Side-chain changes in a minibinder against a Microbacteriaceae acetyltransferase domain

The site on this N-acetyltransferase domain-containing protein from Microbacteriaceae poses a mixed chemical problem. Hydrophobic side chains lie among polar and charged ones, across strands, loops and helices, so a binder has to cover the former without stranding the latter away from water. All complexes described here are models, and every binding outcome is a prediction drawn from them.

Target: MTDQTGDSGQTGDSGPEPTGNTVDVRDNPGEQRFEAWFGGELAGIAFYQLQAGQLTFTHTEVQPGFEGHGIGGALANGALTAARASGAPVVPLCPFIADYIRKHPAFLDLVPGPVQKRLEL

Starting binder, 90 residues: SISYDDLLEIIYLIFLRRLERRRGSPRSYSDEDYDMLFDFIDELKEFYEDYEEYRDDPEEFMERYEEYFEDEEIRRAFRRFWRRRRFRAA

Predicted starting complex, target first:
């Protein structure tokens, strides 16, 4: 059993793409989550609900084995940047996203005033 | 251990069902909608202690709190949450 040579075995070296294991943040609306990909693997997830034109973040995970690579911060930054681009208000029920906004107040204007008050942002 | 924050996904989905019943599909949340959301989250804080007691029996938990789990979509979401929790709990 030696030949699992699907076409994926020769993928990564043909181009000048940056390969320094950067975090790639993607929206997956079918699963209602933002995804952080690191080294071609799914390393983190931020679940959301899009209702009434707003993004409510409920839970964030960094997958086992990916701690210490800035996954959570990149995920929060990517998700909040995407929310700004779409014009969607953000309701950060997830403590990780709320904490990220406290540390990066440039995103505070995404959060409705009543929510800012209740979460003490 | 499980915190109330770990249940926020399901709590929010139950809130959305209640909001839909009251207002249909609003274009945006009013200040009252936000107050209702946070009041509902506060109401269900005690939910956490009972959730811990039934950690190995999600169907019994849903039966005991059936008024929150009447919607099959909510029940399916809770089962998915329960499966994901296993990967974080020892």
């Amino acid at each position: 059993m030696t030949d699992q040579t699907g076409d994926s075995g020769q993928t990564g070296d043909s181009g000048p793409e940056p390969t320094g294991n950067t975090v790639d943040v993607r929206d997956n609306p079918g699963e209602q989550r933002f995804e952080a990909w690191f080294g071609g693997e799914l390393a983190g997830i931020a679940f959301y609900q899009l209702q009434a034109g707003q993004l409510t973040f409920t839970h964030t995970e960094v997958q086992p084995g990916f701690e210490g690579h800035g996954i959570g911060g990149a995920l929060a930054n990517g998700a909040l940047t995407a929310a700004r681009a779409s014009g969607a208000p953000v309701v950060p029920l997830c403590p990780f996203i709320a904490d990220y906004i406290r540390k990066h107040p440039a995103f505070l204007d995404l959060v409705p005033g009543p929510v800012q008050k209740r979460l003490e942002l | 251990s499980i915190s109330y924050d770990d249940l926020l996904e399901i709590i929010y989905l139950i809130f959305l069902r209640r909001l839909e019943r009251r207002r249909g599909s609003p274009r945006s949340y009013s200040d009252e909608d936000y107050d209702m959301l946070f009041d509902f989250i506060d109401e269900l804080k005690e939910f956490y202690e009972d959730y811990e007691e039934y950690r190995d029996d999600p169907e019994e938990f849903m039966e005991r709190y059936e008024e929150y789990f009447e919607d099959e979509e909510i029940r399916r979401a809770f089962r998915r949450f329960w499966r994901r929790r296993r990967f974080r709990a020892a």

The binder meets the target with two helices, the loop between them and a C-terminal tail. Substitutions always refer to the binder, and each mutant is made from and compared with the incumbent, the best design so far.

Y29G/Y34A/L37Y changes loop residue Y29, which lies against target A52 and Q54, and two residues of the second helix. Y34 hydrogen-bonds to target Q54 and covers P112, P114 and V115, while L37 grazes target V91 and L93. Predicted affinity is far lower, and no reliable pose emerges. Losing two rings probably strips away much of the packing, though the added tyrosine may also contribute.

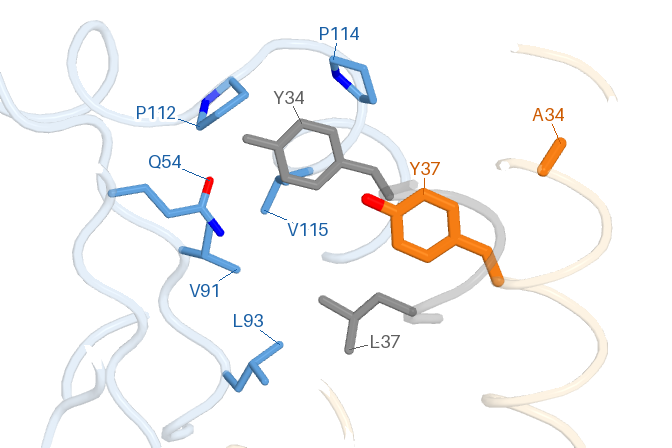
Y34A and L37Y laid onto the earlier pose, old side chains gray and new ones orange, with target Q54, V91, L93, P112, P114 and V115 in blue. Only one of the repeated predictions is pictured each time, with dashes for its possible hydrogen bonds; the text counts only contacts that most of the models share.

L37D alone replaces that leucine at the edge of target V91 and L93. The complex is expected to be much less stable, with no convincing placement of the binder. A carboxylate probably pays heavily for shedding water beside these hydrophobic residues.

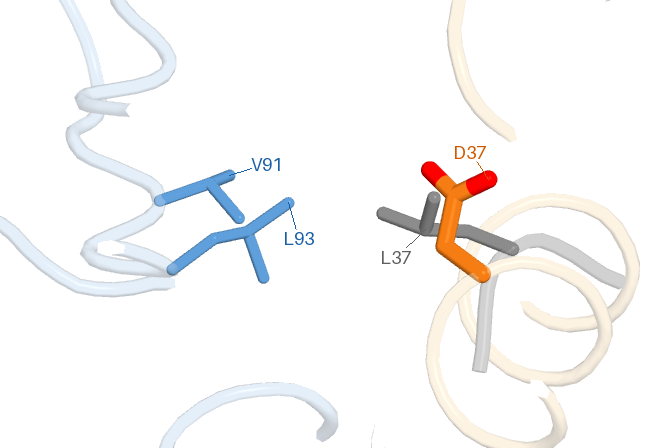
L37D beside target V91 and L93.

Y29F removes the hydroxyl from the ring on target A52 and Q54. The computed verdict is beneficial, and Y29F enters the incumbent. The ring keeps both partners, and binder E9 gains contact with target H59. The hydroxyl had no evident partner, so it may have been a small burden.

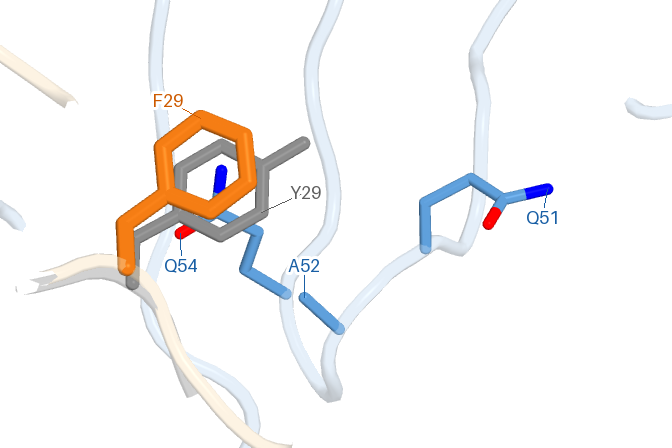
Y29F with target Q51, A52 and Q54.

P26Y/Y34F/R85F alters a loop proline skimming target A52, the tyrosine bonded to target Q54, and a tail arginine that touches target H59 and pairs with E61. It is a predicted loser for binding. Y26 takes up target A52 as F29 leaves it, F34 adds target V91 but cannot make the hydrogen bond, and F85 has no lasting contact. The lost polar interactions are plausible causes, but none is isolated.

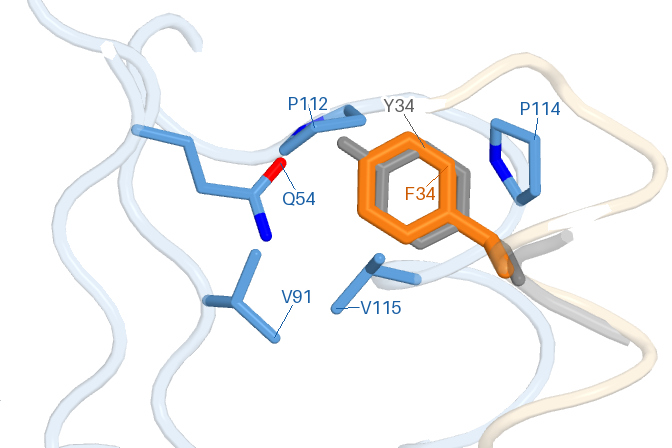
Y34F with target Q54, V91, P112, P114 and V115.

S28I/F29Q/F38W changes two loop residues near target A52, along with the second-helix phenylalanine seated on target L93, V115, R118 and L119. Modelled binding falls sharply. The pose shifts, Q29 disengages, W38 misses target L119, and binder D35 loses its salt bridge to target R118. Either a polar residue at 29 or a larger ring at 38 could unseat the binder.

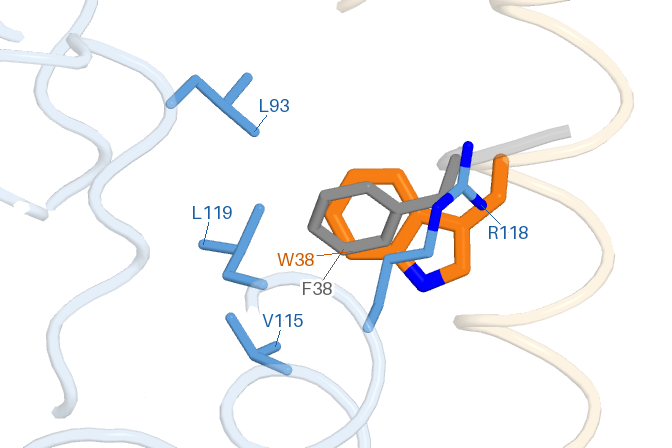
F38W with target L93, V115, R118 and L119.

F87W enlarges a tail residue that has no persistent partner. Predicted affinity is about the same, and the incumbent stays. The indole reaches target L42, I45, E61 and Q63, but ordering a loose tail may cost as much as those contacts return.

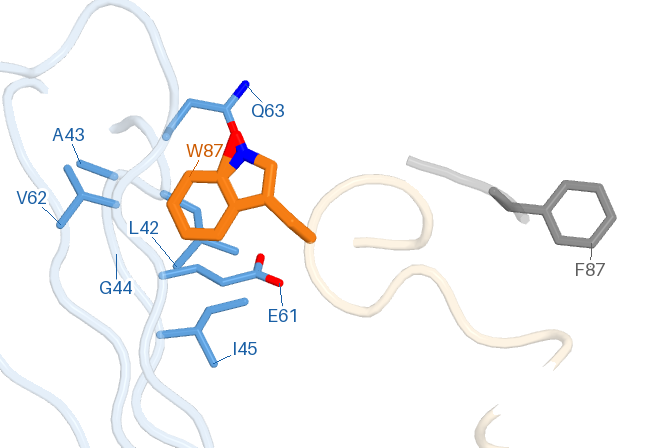
F87W, the old binder laid onto the new pose, with target L42, I45, E61 and Q63.

D35G/I41V/R84M replaces the second helix's D35, paired with target R118, and I41, on target L93, plus tail residue R84, on target F47. The modelled complex is far less stable. The salt bridge disappears, and neither V41 nor M84 holds a contact. Glycine may also weaken the helix.

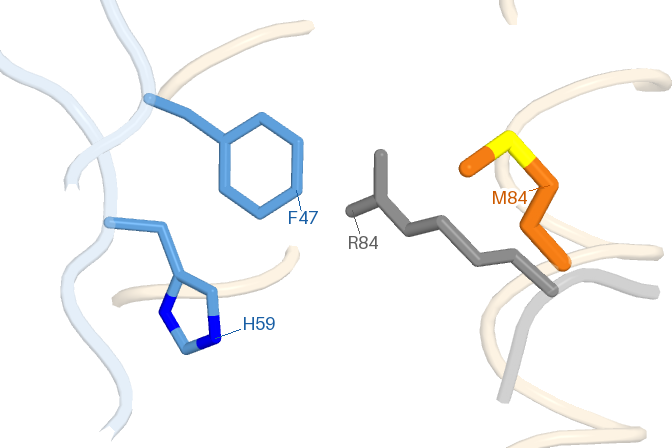
R84M with target F47 and H59.

D5Y/L8F/L13F puts three rings on the first helix, where D5 brushes target T58, H59 and T60, L8 rests on target L93, and L13 meets target Q49. The prediction is strongly detrimental. Y5 finds target H59, but F8 only skims target T58 and L93, and F13 loses its partner. The added bulk may keep the helix from settling.

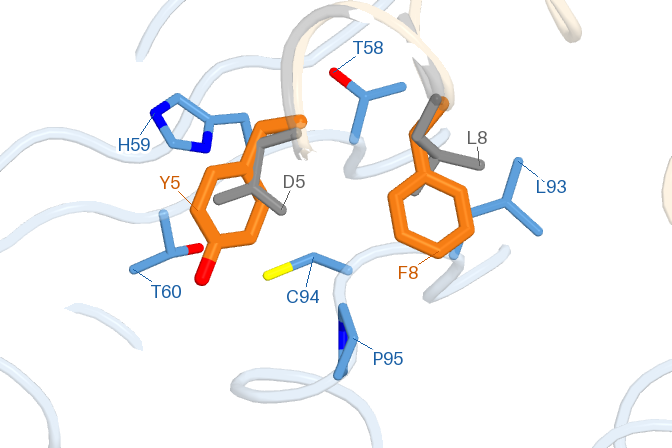
D5Y and L8F with target T58, H59, T60, L93 and P95.

E9T/P26M/F29V changes first-helix E9, on target T58 and H59, and the loop's P26 and F29, by target A52. This is a heavy loser in the models, which give no dependable pose. Threonine and valine may be too short to maintain the old contacts.

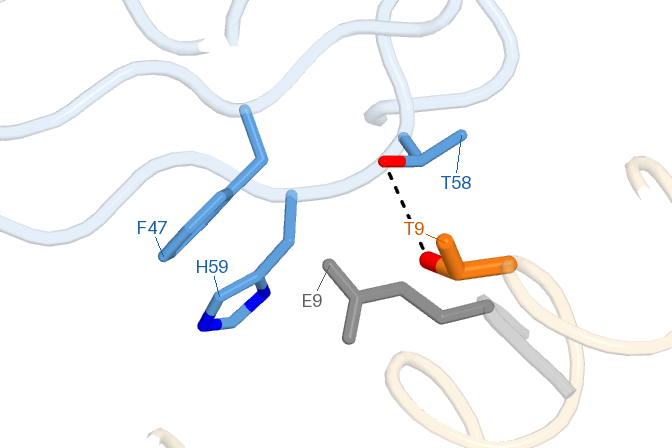
E9T with target F47, T58 and H59.

L8F by itself enlarges the leucine on target L93. It reduces predicted binding. The ring touches target T58 as well as L93, while binder E9 loses target H59. The bigger side chain may nudge the helix out of position.

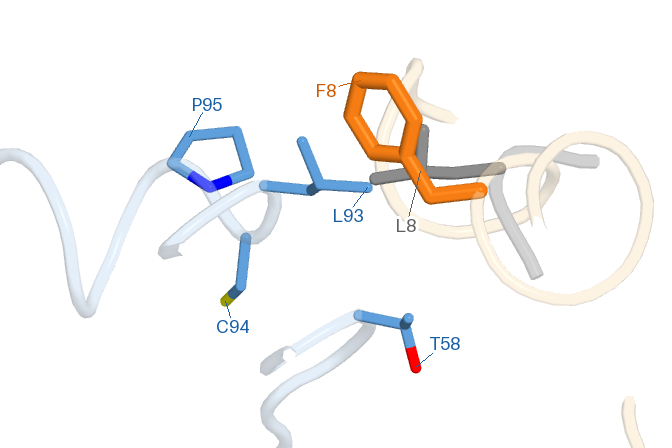
L8F with target T58, L93, C94 and P95.

F29E/I41T makes polar both the ring on target A52 and Q54 and the isoleucine on target L93. Computed affinity is far lower, and the binder finds no credible pose. Two separate nonpolar contacts are probably weakened at once.

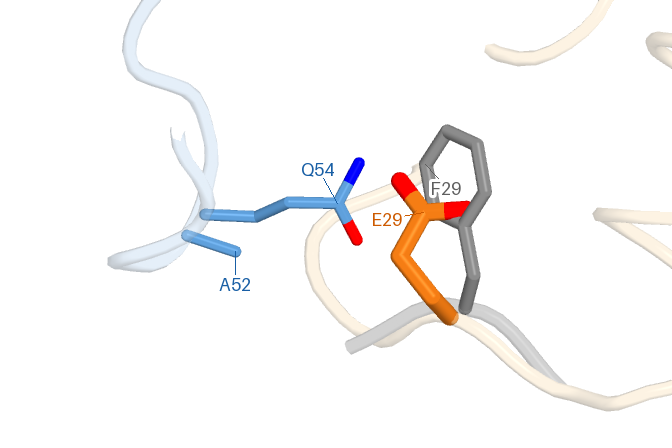
F29E with target A52 and Q54.

D5S shortens and neutralizes the aspartate brushing target T58, H59 and T60. The complex is expected to be about as stable as before, and the substitution is set aside. Serine lies against target H59, and the charge seems dispensable.

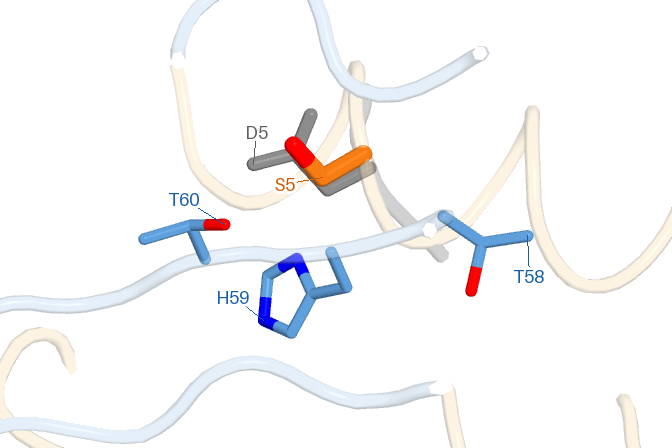
D5S with target T58, H59 and T60.

F29L/R84F replaces the ring on target A52 and Q54 and the arginine on target F47. The computed effect is very detrimental. L29 keeps both partners and binder S28 gains a backbone hydrogen bond to target A52, but F84 makes no stable contact, and binder L8 and E9 lose target L93 and H59. The contacts do not show which substitution disturbs the first helix.

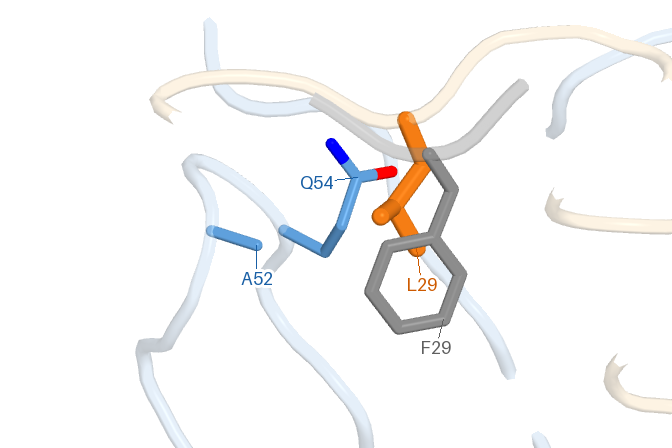
F29L with target A52 and Q54.

E9Y/L16I/I41W changes the residues lying on target T58 and H59, on Q51, and on L93, respectively. It is predicted to lose by a wide margin. Y9 trades target H59 for Q49 and I16 keeps its partner, but both W41 and binder L8 come off target L93. Uncovering that leucine is a likely cost.

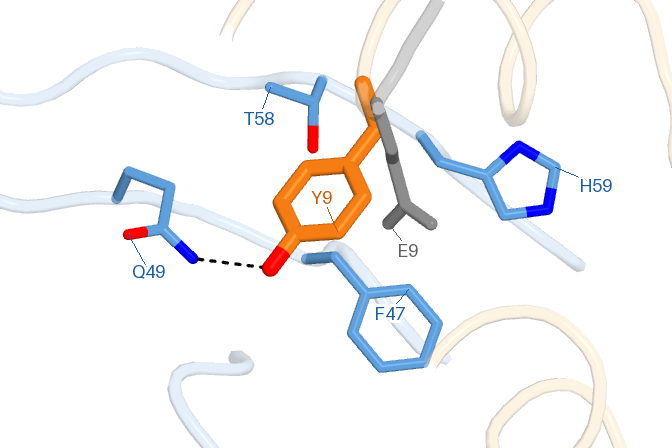
E9Y with target F47, Q49, T58 and H59.

F87W/A89P/A90L rewrites three tail residues, none in steady contact with the target. It improves predicted binding and becomes the incumbent. W87 spreads over target L42 to I45 and E61 to P64, while P89 makes only glancing contact. L90 meets target T60, V62 and F96 and forms a backbone hydrogen bond with T60. Binder R88 adds a backbone bond to target V62 and a salt bridge to E67. Since F87W alone is neutral, proline stiffening the tail, leucine anchoring it, or both may be what lets the indole pay off.

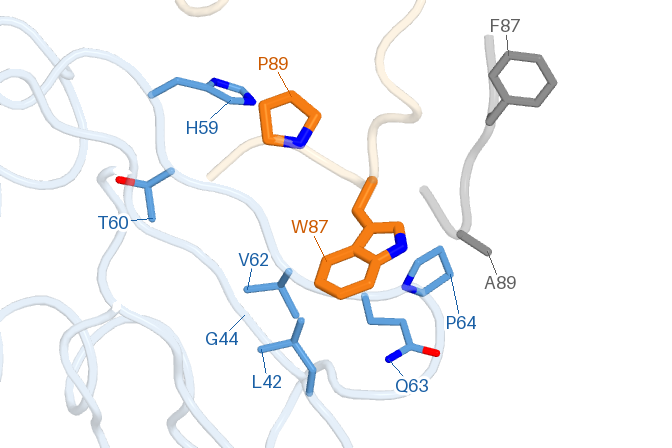
F87W and A89P, the old binder laid onto the new pose, with target L42, G44, T60, V62, Q63 and P64.

D5S/E9M removes two acids from the first helix, where D5 now touches target H59 and P95, and E9 only grazes target F47 and T58. Predicted affinity is higher, and both substitutions are kept. S5 hydrogen-bonds to target H59, M9 lies against target F47 and H59, and binder R84 pairs with target E61. A flexible nonpolar chain should suit those two rings, and the earlier neutrality of D5S points toward methionine, although the background has since changed.

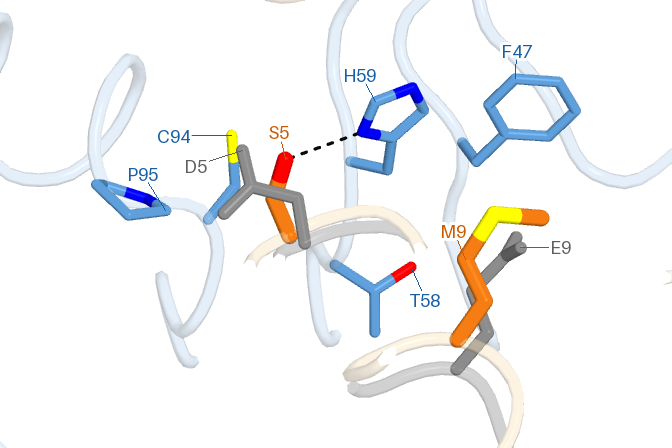
D5S and E9M with target F47, T58, H59 and P95.

F29E/R86A/R88Q replaces the ring on target A52 and Q54, an arginine skimming target E61, and the arginine engaging target V62 and E67. The modelled complex is much less stable. E29 barely reaches its old partners, Q88 keeps the backbone bond but loses target E67, and binder L8 leaves target L93. Both poorer loop packing and less positive charge near the target's glutamates could contribute.

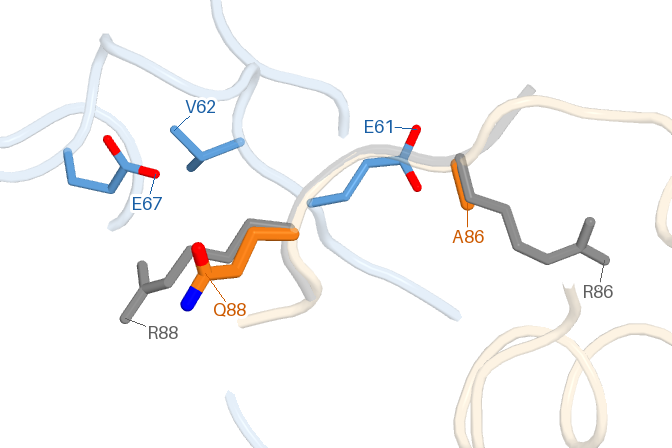
R88Q and R86A with target E61, V62 and E67.

Y34F alone removes the hydroxyl bonded to target Q54 from the ring covering target P112, P114 and V115. It is computed to be inconsequential and is not kept. F34 retains the packing and adds target V91, suggesting that the ring matters more than the hydrogen bond. The earlier loss with P26Y/Y34F/R85F therefore more likely comes from the other two substitutions.

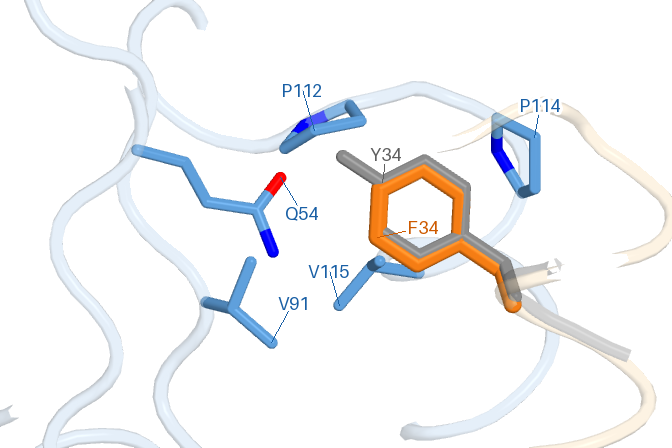
Y34F with target Q54, V91, P112, P114 and V115.

The best design carries D5S/E9M/Y29F/F87W/A89P/A90L. It is predicted to bind far better than the start, with a confidently modelled interface.

Final binder: SISYSDLLMIIYLIFLRRLERRRGSPRSFSDEDYDMLFDFIDELKEFYEDYEEYRDDPEEFMERYEEYFEDEEIRRAFRRFWRRRRWRPL

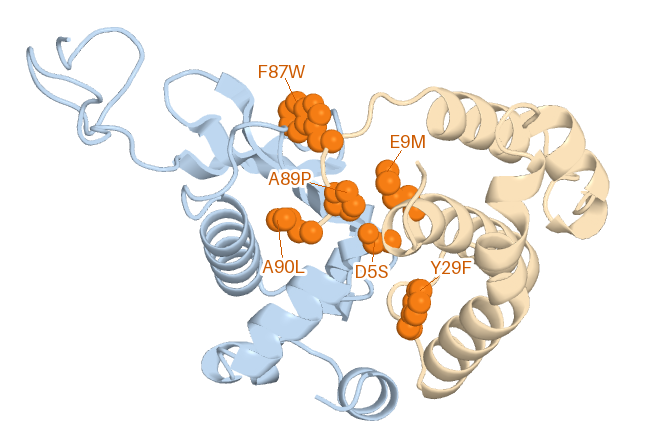
The final complex, target pale blue and binder pale orange, with side chains that differ from the start as orange spheres.

The predictions favor aliphatic side chains at binder positions 8, 37 and 41 around target L93, phenylalanine at 29 against target A52 and Q54, and either tyrosine or phenylalanine at 34. Binder Y12, hydrogen-bonded to target T56, and F38, on target L93, V115, R118 and L119, also carry the modelled interface, as do D35 and D39 opposite target R118, though none is tested alone. At target H59 and F47, the models prefer the pairing of serine at 5 with methionine at 9. In the tail they favor W87, P89 and L90 together, with R84 and R88 facing target E61 and E67.

The clearest things to avoid, on these predictions, are an acid at binder position 37 and extra bulk at 8. Nonaromatic residues at 29, replacements for I41 and removal of the tail's arginines also accompany predicted losses, but only in combination with other substitutions, so those warnings are less certain.